# Editing a minibinder against a sigma-70 region 4 protein

Target sequence: MSAEAIIHQCECEVCKAGLEAEIVKSHQRINLFLSRLNEPQRRWYAATLSEEGDSPSDCQLALITGLDEKTIRRGKAEMQDQLSFLPADRQRREGGGRLRAEKKTRS

Starting binder: SPERNREISKGLIEALAQVTEDEEIKEKLREAAELDSAEEQLEELKEIAEDAPEDEKPLIKFVIKMVEKIMKKS

Predicted structure:
């Protein structure tokens, strides 16, 4: 195995046992696609997998993708933050930052 | 920004094309990557997913979901 293209082999119980061909193929294609992504994209893709209707746990995603659970949690946080279209957060806060207060302090 | 959304979407579609085995689908993905906006790219991806072999559909659908999430951020 060289350093050029390492495609993670899914370590979940189904793939190790080889019992469900469709699941094995699905996880293989996930890892093939991951091999073409850069590091942030891999985190984001794994986070998207967790949003399916029967989401795998972080531990299960780590077995499938080879990403650390910390990396998966980071991707989830990044996608949740990027995907939030909540109004300036709960209506109780002023929109925008506090930049005017800071500028006022300087001047 | 719309331009950032398009560039991110383009990168994802190009990665998808690289791993797609069906040559007709691969070519459609490459053409979709060059569309002028993430919205146009998303609509073409949905059409491509309908035509794709069953074993290719899930990956295309994940890319669709990623693009939709990126666009909602804008």

The target is an RNA polymerase sigma-70 region 4 domain-containing protein from Chloroflexota, or possibly one domain of it. Its mostly helical site combines hydrophobic residues, including Phe33, Trp44, Tyr45 and Met79, with charged ones such as Lys25, Arg29, Arg36 and Glu52. The 74-residue binder meets it with helices 1 and 4.

All structures, gains, losses and ties described here are computed estimates, not measurements. Each mutant is made from and compared with the best design so far, the incumbent.

## 1. L59M

Is L59M neutral as far as binding goes? No, it is predicted to help, and it is carried forward. On binder helix 4, Leu59 rests against target Phe33 and Tyr45, while methionine keeps only Phe33. However, binder Leu16 now reaches that ring too, and the backbone of binder Val19 hydrogen-bonds to target Arg29. The flexible methionine may let helix 1 settle closer.

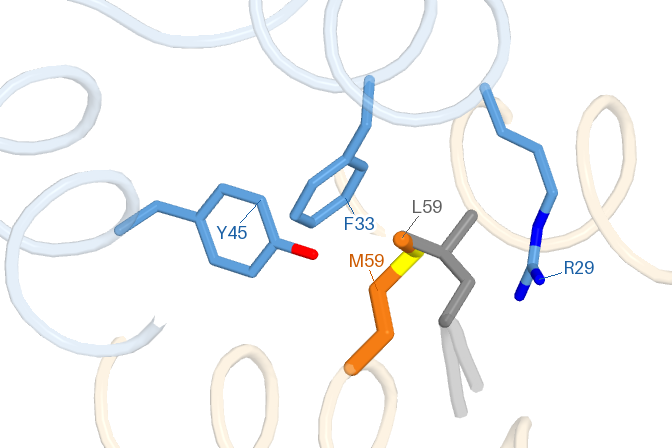
L59M with target Arg29, Phe33 and Tyr45; close-ups show the old side chain gray, the new one orange and target residues blue. Throughout, dashed lines are the polar contacts of just the one model drawn; a bond that most other predictions lack is treated as absent in the text.

## 2. V63M

If I order V63M, should it bind better or worse than the incumbent? Far worse, by prediction. Binder Val63 lies against target Phe33, and with methionine there, no reliable pose emerges. There may be room for only a short side chain.

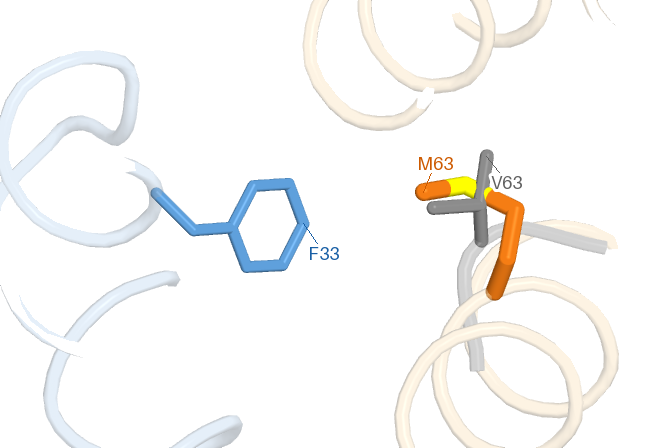
V63M with target Phe33.

## 3. V63W/K69I

If we introduce V63W/K69I, should we expect improvement? No, expect a steep decline. Binder Val63 touches target Phe33 and binder Lys69 touches target Leu83, but the mutant cannot be placed with confidence. Crowding by tryptophan would fit the previous result, although the two edits cannot be separated.

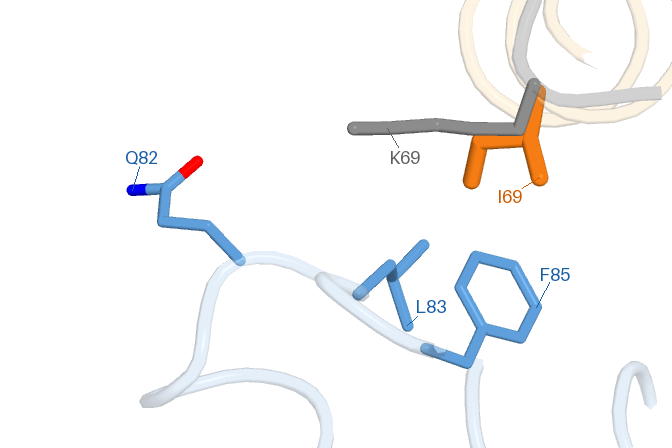
K69I, laid onto the incumbent's pose, with target Gln82, Leu83 and Phe85.

## 4. Q18R

Does Q18R bind more poorly than the incumbent, as a colleague thinks? Yes, the prediction agrees. On binder helix 1, Gln18 hydrogen-bonds to target Arg36. Arginine instead brings two positive charges together, which probably repel. The backbone bond from binder Val19 to target Arg29 also disappears.

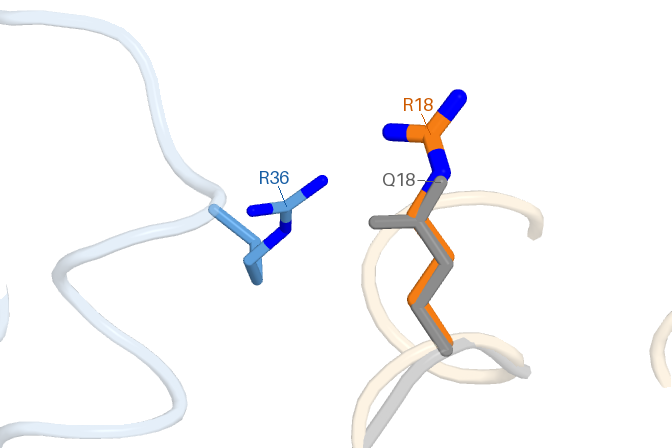
Q18R with target Arg36, the old binder laid onto the new pose.

## 5. V19D

How does V19D stack up against the incumbent? Far behind in predicted binding. Binder Val19 leans on target Leu32 while its backbone bonds to target Arg29; the mutant has no dependable pose. Burying a carboxylate against leucine would cost it its surrounding water, a plausible reason for the loss.

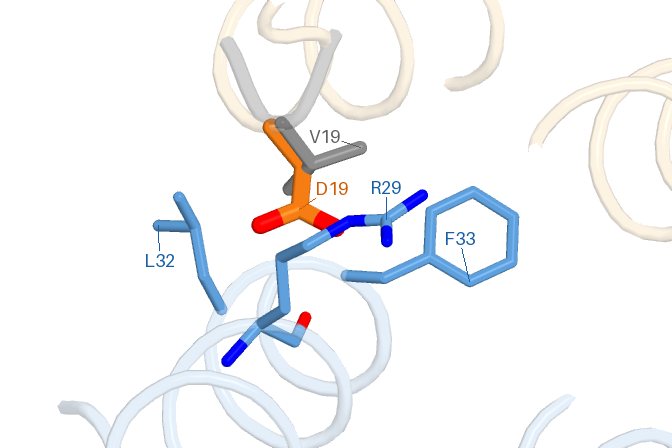
V19D, laid onto the incumbent's pose, with target Arg29, Leu32 and Phe33.

## 6. A15F/V19I

What does A15F/V19I do to the interaction? It is predicted to loosen it greatly. Binder Ala15 fits against target Phe33 and Arg36, and binder Val19 against target Leu32. With both enlarged, the binder's placement becomes uncertain. Helix 1 may lie too close to accept more bulk, though either edit could be responsible.

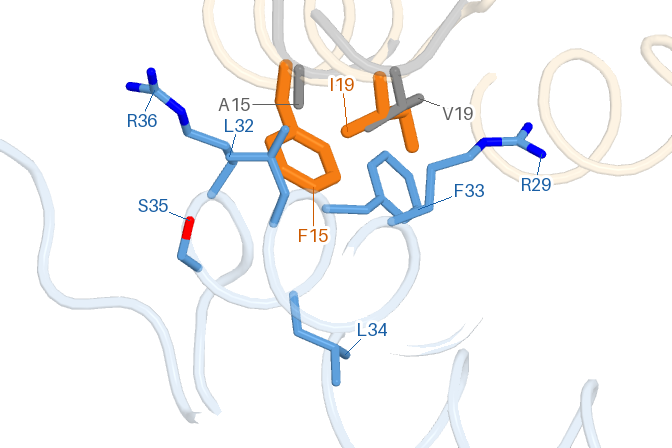
A15F/V19I, laid onto the incumbent's pose, with target Arg29, Leu32, Phe33 and Arg36.

## 7. K73N

Is K73N a neutral change? No, predicted binding improves, and this mutant becomes the incumbent. Binder Lys73 only grazes target Phe85, Leu86 and Pro87, and asparagine makes no lasting contact here. The benefit may be indirect: binder Glu21 gains a salt bridge to target Lys25, while binder Lys69 now packs against and hydrogen-bonds to target Gln82.

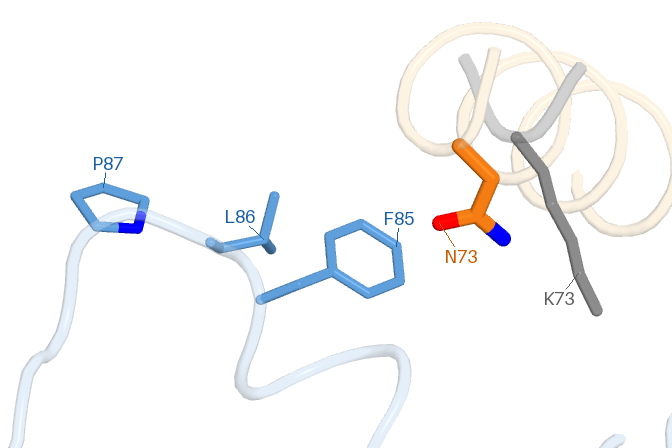
K73N with target Phe85, Leu86 and Pro87.

## 8. R4H

Would R4H bind better or worse if I ordered it? About the same, by prediction, so it is not kept. Binder Arg4 has no stable partner on the target, and histidine merely brushes target Asp89. Binder Lys69 loses its contacts with target Gln82 at no evident cost.

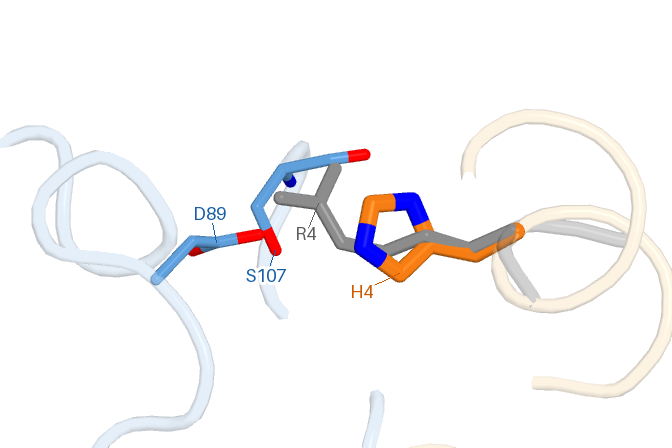
R4H with target Asp89 and Ser107, the old binder laid onto the new pose.

## 9. E21D

Should we expect E21D to improve the binder? No, expect no meaningful change; the incumbent stays. The shorter acid in this binder loop trades a salt bridge with target Lys25 for one with target Arg29, so either acid seems to serve. Elsewhere, binder Phe62 gains target Leu37 and Gln41, while binder Lys69 loses target Gln82.

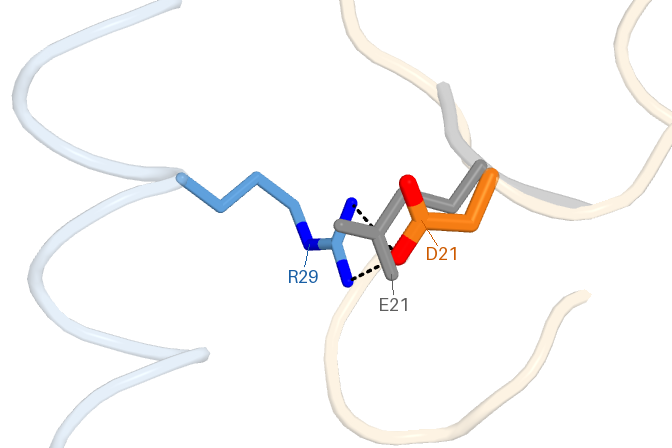
E21D with target Arg29, the old binder laid onto the new pose.

## 10. L16F

Is it true, as my colleague suspects, that L16F weakens binding? In the model, yes. Binder Leu16 nestles against target Phe33, whereas phenylalanine only skims it and target Arg29. The rigid ring apparently fits less well, and new contacts elsewhere, such as binder Leu12 with target Gln41, do not compensate.

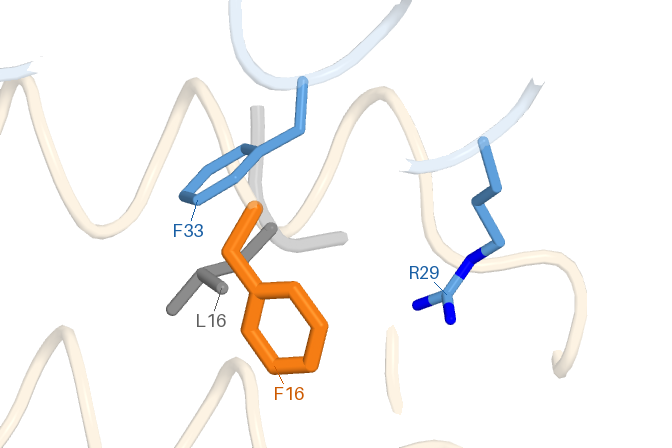
L16F with target Arg29 and Phe33.

## 11. L12Q

How does L12Q compare with the incumbent? Its predicted binding falls far behind. Binder Leu12 lightly touches target Phe33, Leu37 and Gln41; glutamine retains only the last. Such faint contacts hardly explain so large a loss. Perhaps leucine supports the binder's own core or shields the hydrophobic interface from water.

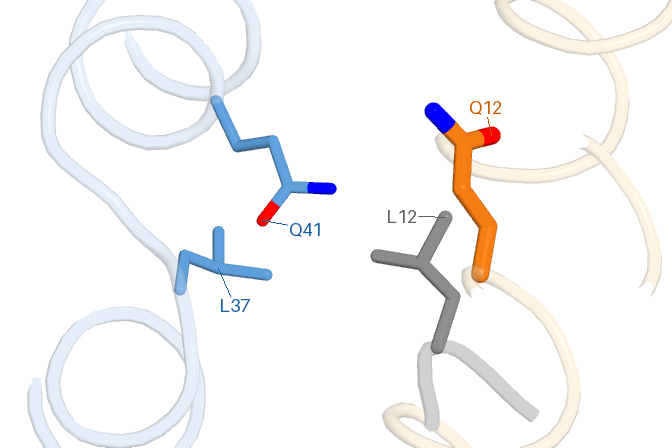
L12Q with target Leu37 and Gln41.

## 12. F62Y

What does F62Y do to the interaction? It loosens it sharply in the prediction. On binder helix 4, both rings sit against target Phe33, Trp44, Tyr45 and Thr48, so these contacts leave the drop unexplained. One possibility is that tyrosine's hydroxyl is buried without room or a hydrogen-bond partner.

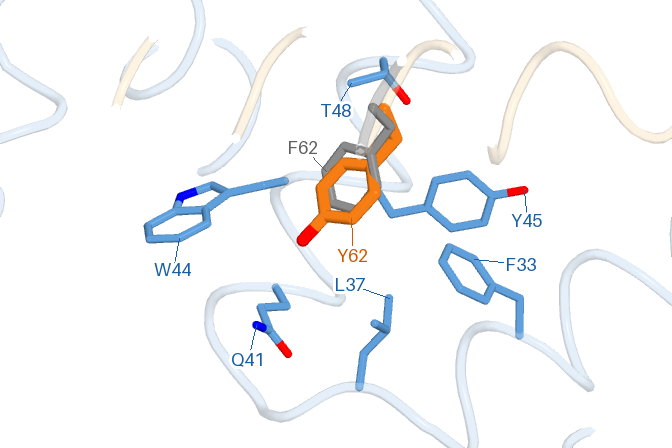
F62Y with target Phe33, Leu37, Gln41, Trp44, Tyr45 and Thr48.

## 13. E56D

Is E56D neutral for binding? Yes, it is predicted to be, and the incumbent stands. Binder Glu56 lies alongside target Arg29, and aspartate turns that contact into a salt bridge. Salt bridges often yield little net gain, because water already stabilizes both charges.

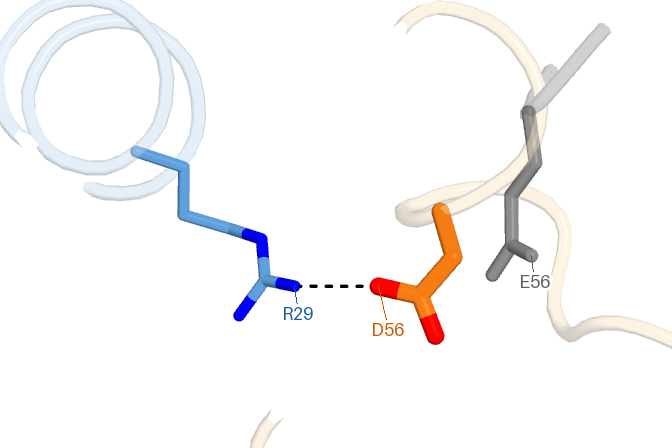
E56D with target Arg29.

## 14. L16P/F62M

If we make L16P/F62M, should the binder improve? No, expect a decline. Binder Pro16 still meets target Phe33, but binder Met62 gives up target Phe33 and Trp44, keeping Tyr45 and Thr48 and adding Leu49. The pose shifts, and polar links to target Arg36 and Lys25 break. Proline may distort helix 1, the missing ring may matter, or both.

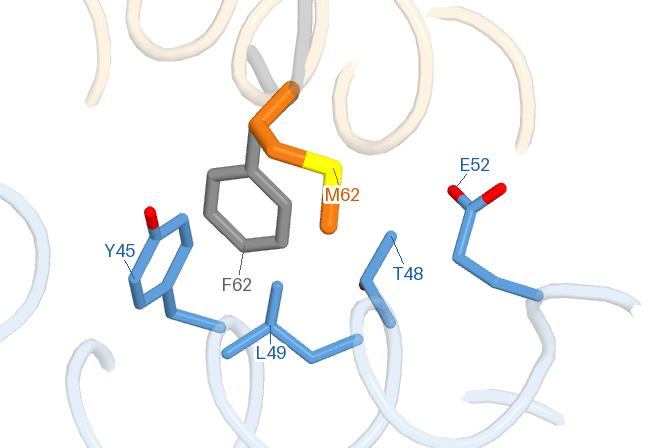
F62M with target Tyr45, Thr48, Leu49 and Glu52, the old binder laid onto the new pose.

## 15. M66F

Where does M66F stand against the incumbent? Behind it in modelled binding. Binder Met66 spans target Trp44 and Met79, while phenylalanine reaches only Trp44. The binder moves, and its Lys69 loses the hydrogen bond to target Gln82. A flexible chain seems to follow this surface better than a flat ring.

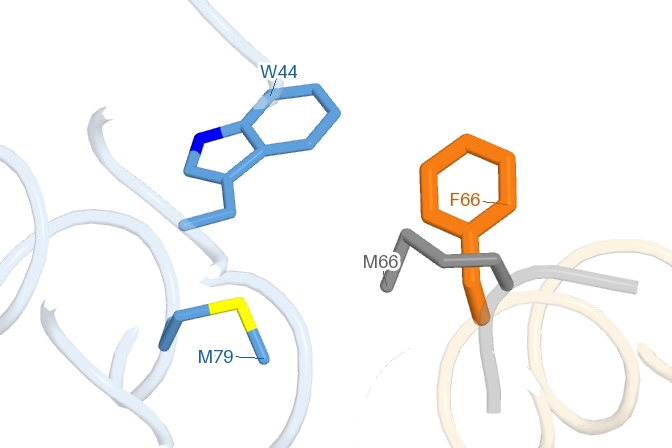
M66F with target Trp44 and Met79.

## 16. D55E/K61R

Does D55E/K61R bind more poorly, as a colleague thinks? No, it is predicted to bind more strongly, and both edits are kept. Binder Asp55 scarcely reaches target Arg29, whereas glutamate rests against it. Binder Lys61 has no consistent partner, whereas arginine forms a salt bridge with target Glu52. Binder Glu21 also gains a bridge to target Arg29, and binder Lys69 meets target Met79. Longer reach with unchanged charge may explain the gain, but neither edit is tested alone.

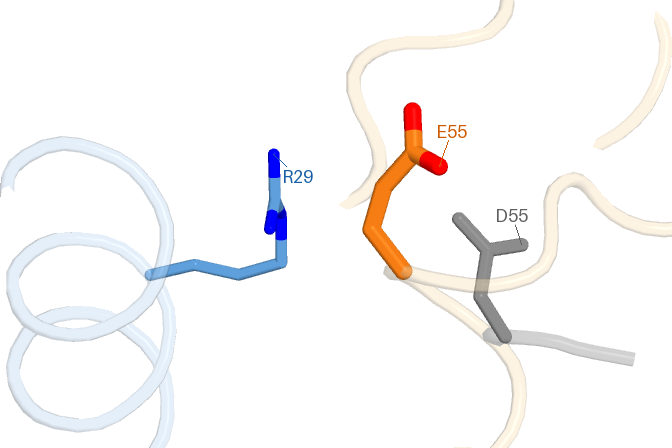
D55E with target Arg29.

## 17. L12M/V63L

How does L12M/V63L stack up? Far behind the incumbent in predicted binding. Binder Met12 presses on target Gln41, where leucine grazes both it and target Leu37. Binder position 63 barely meets target Phe33 either way. Binder Glu21 and Glu55 lose target Arg29, although binder Glu56 picks it up. Both edited positions have already proved sensitive, so neither can take sole blame.

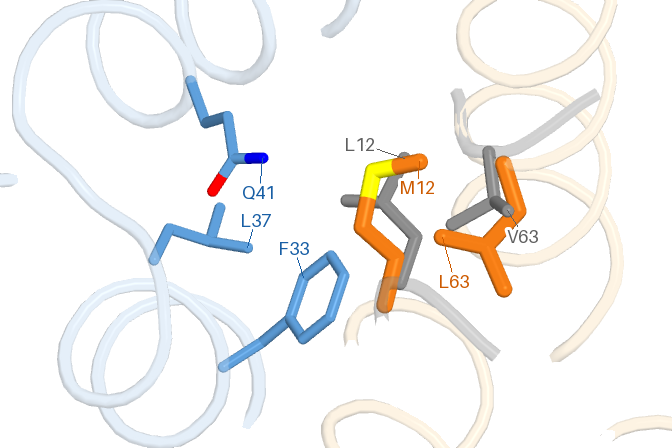
L12M/V63L with target Phe33, Leu37 and Gln41.

## 18. Q18D

What does Q18D do to the interaction? It is predicted to loosen it. Binder Asp18 replaces the hydrogen bond to target Arg36 with a salt bridge, but the pose shifts: binder Leu16 leaves target Phe33, and binder Glu21 and Glu55 leave target Arg29. Since both charges fare worse here, neutral glutamine may offer the most suitable geometry.

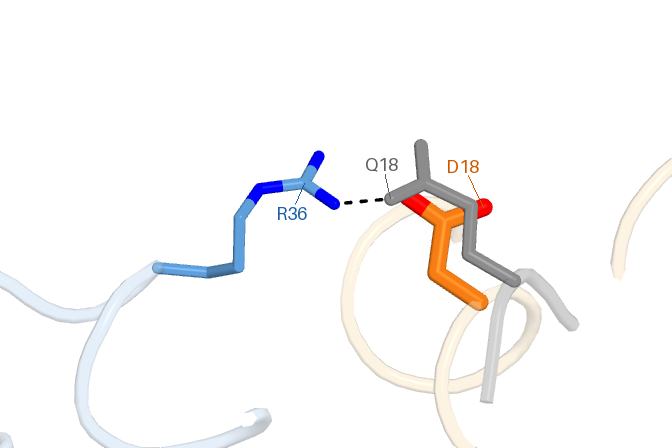
Q18D with target Arg36.

## 19. E21K/E56I

Is E21K/E56I a neutral change? No, it is predicted to hurt binding. Binder Glu21 bridges to target Lys25 and Arg29; lysine forfeits both bridges and puts a positive charge near that arginine. Binder position 56 only brushes target Arg29 before and after. Charge reversal is a plausible cause, though it is not isolated.

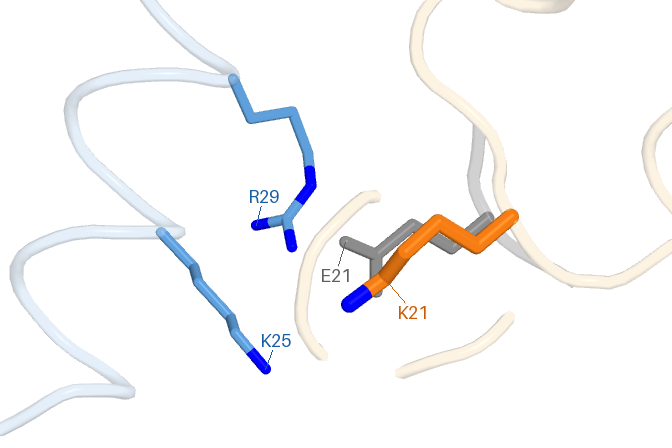
E21K with target Lys25 and Arg29, the old binder laid onto the new pose.

## The best design and what the target favors

The best design carries D55E/L59M/K61R/K73N. It is predicted to bind far better than the start, with a confidently modelled interface.

Final sequence: SPERNREISKGLIEALAQVTEDEEIKEKLREAAELDSAEEQLEELKEIAEDAPEEEKPMIRFVIKMVEKIMKNS

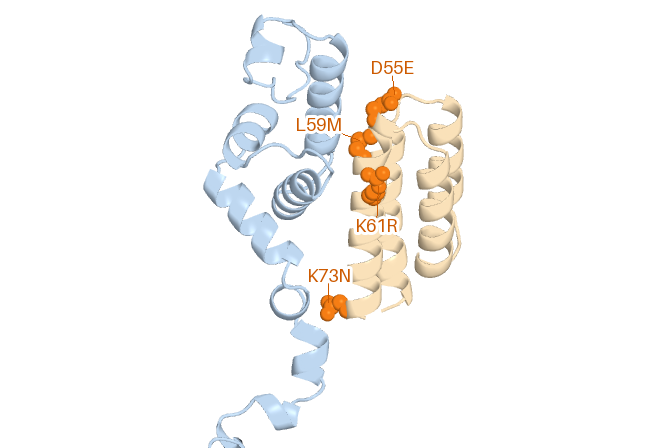
The final complex, with the target pale blue, the binder pale orange and side chains that differ from the start as orange spheres.

The predictions favor a closely fitted hydrophobic center. Binder Leu16, Val19 and Met59 gather around target Phe33. Binder Phe62 lays an unsubstituted ring among target Phe33, Trp44 and Tyr45, and flexible binder Met66 links target Trp44 and Met79. Binder Leu12 and Val63 appear worth preserving despite their light contacts.

Around that center, they favor an acid at binder position 21 facing target Lys25 and Arg29, and neutral binder Gln18 facing target Arg36. Binder Glu55 and Arg61 are favored as a pair, reaching target Arg29 and Glu52 respectively, and asparagine is preferred to lysine at binder position 73.

They argue against extra bulk at binder position 63, phenylalanine at 16 or 66, a hydroxyl on the ring at 62, and polar replacements at 12 or 19. Nor do they reward every new salt bridge: one that comes at the expense of the surrounding fit can leave the design worse off.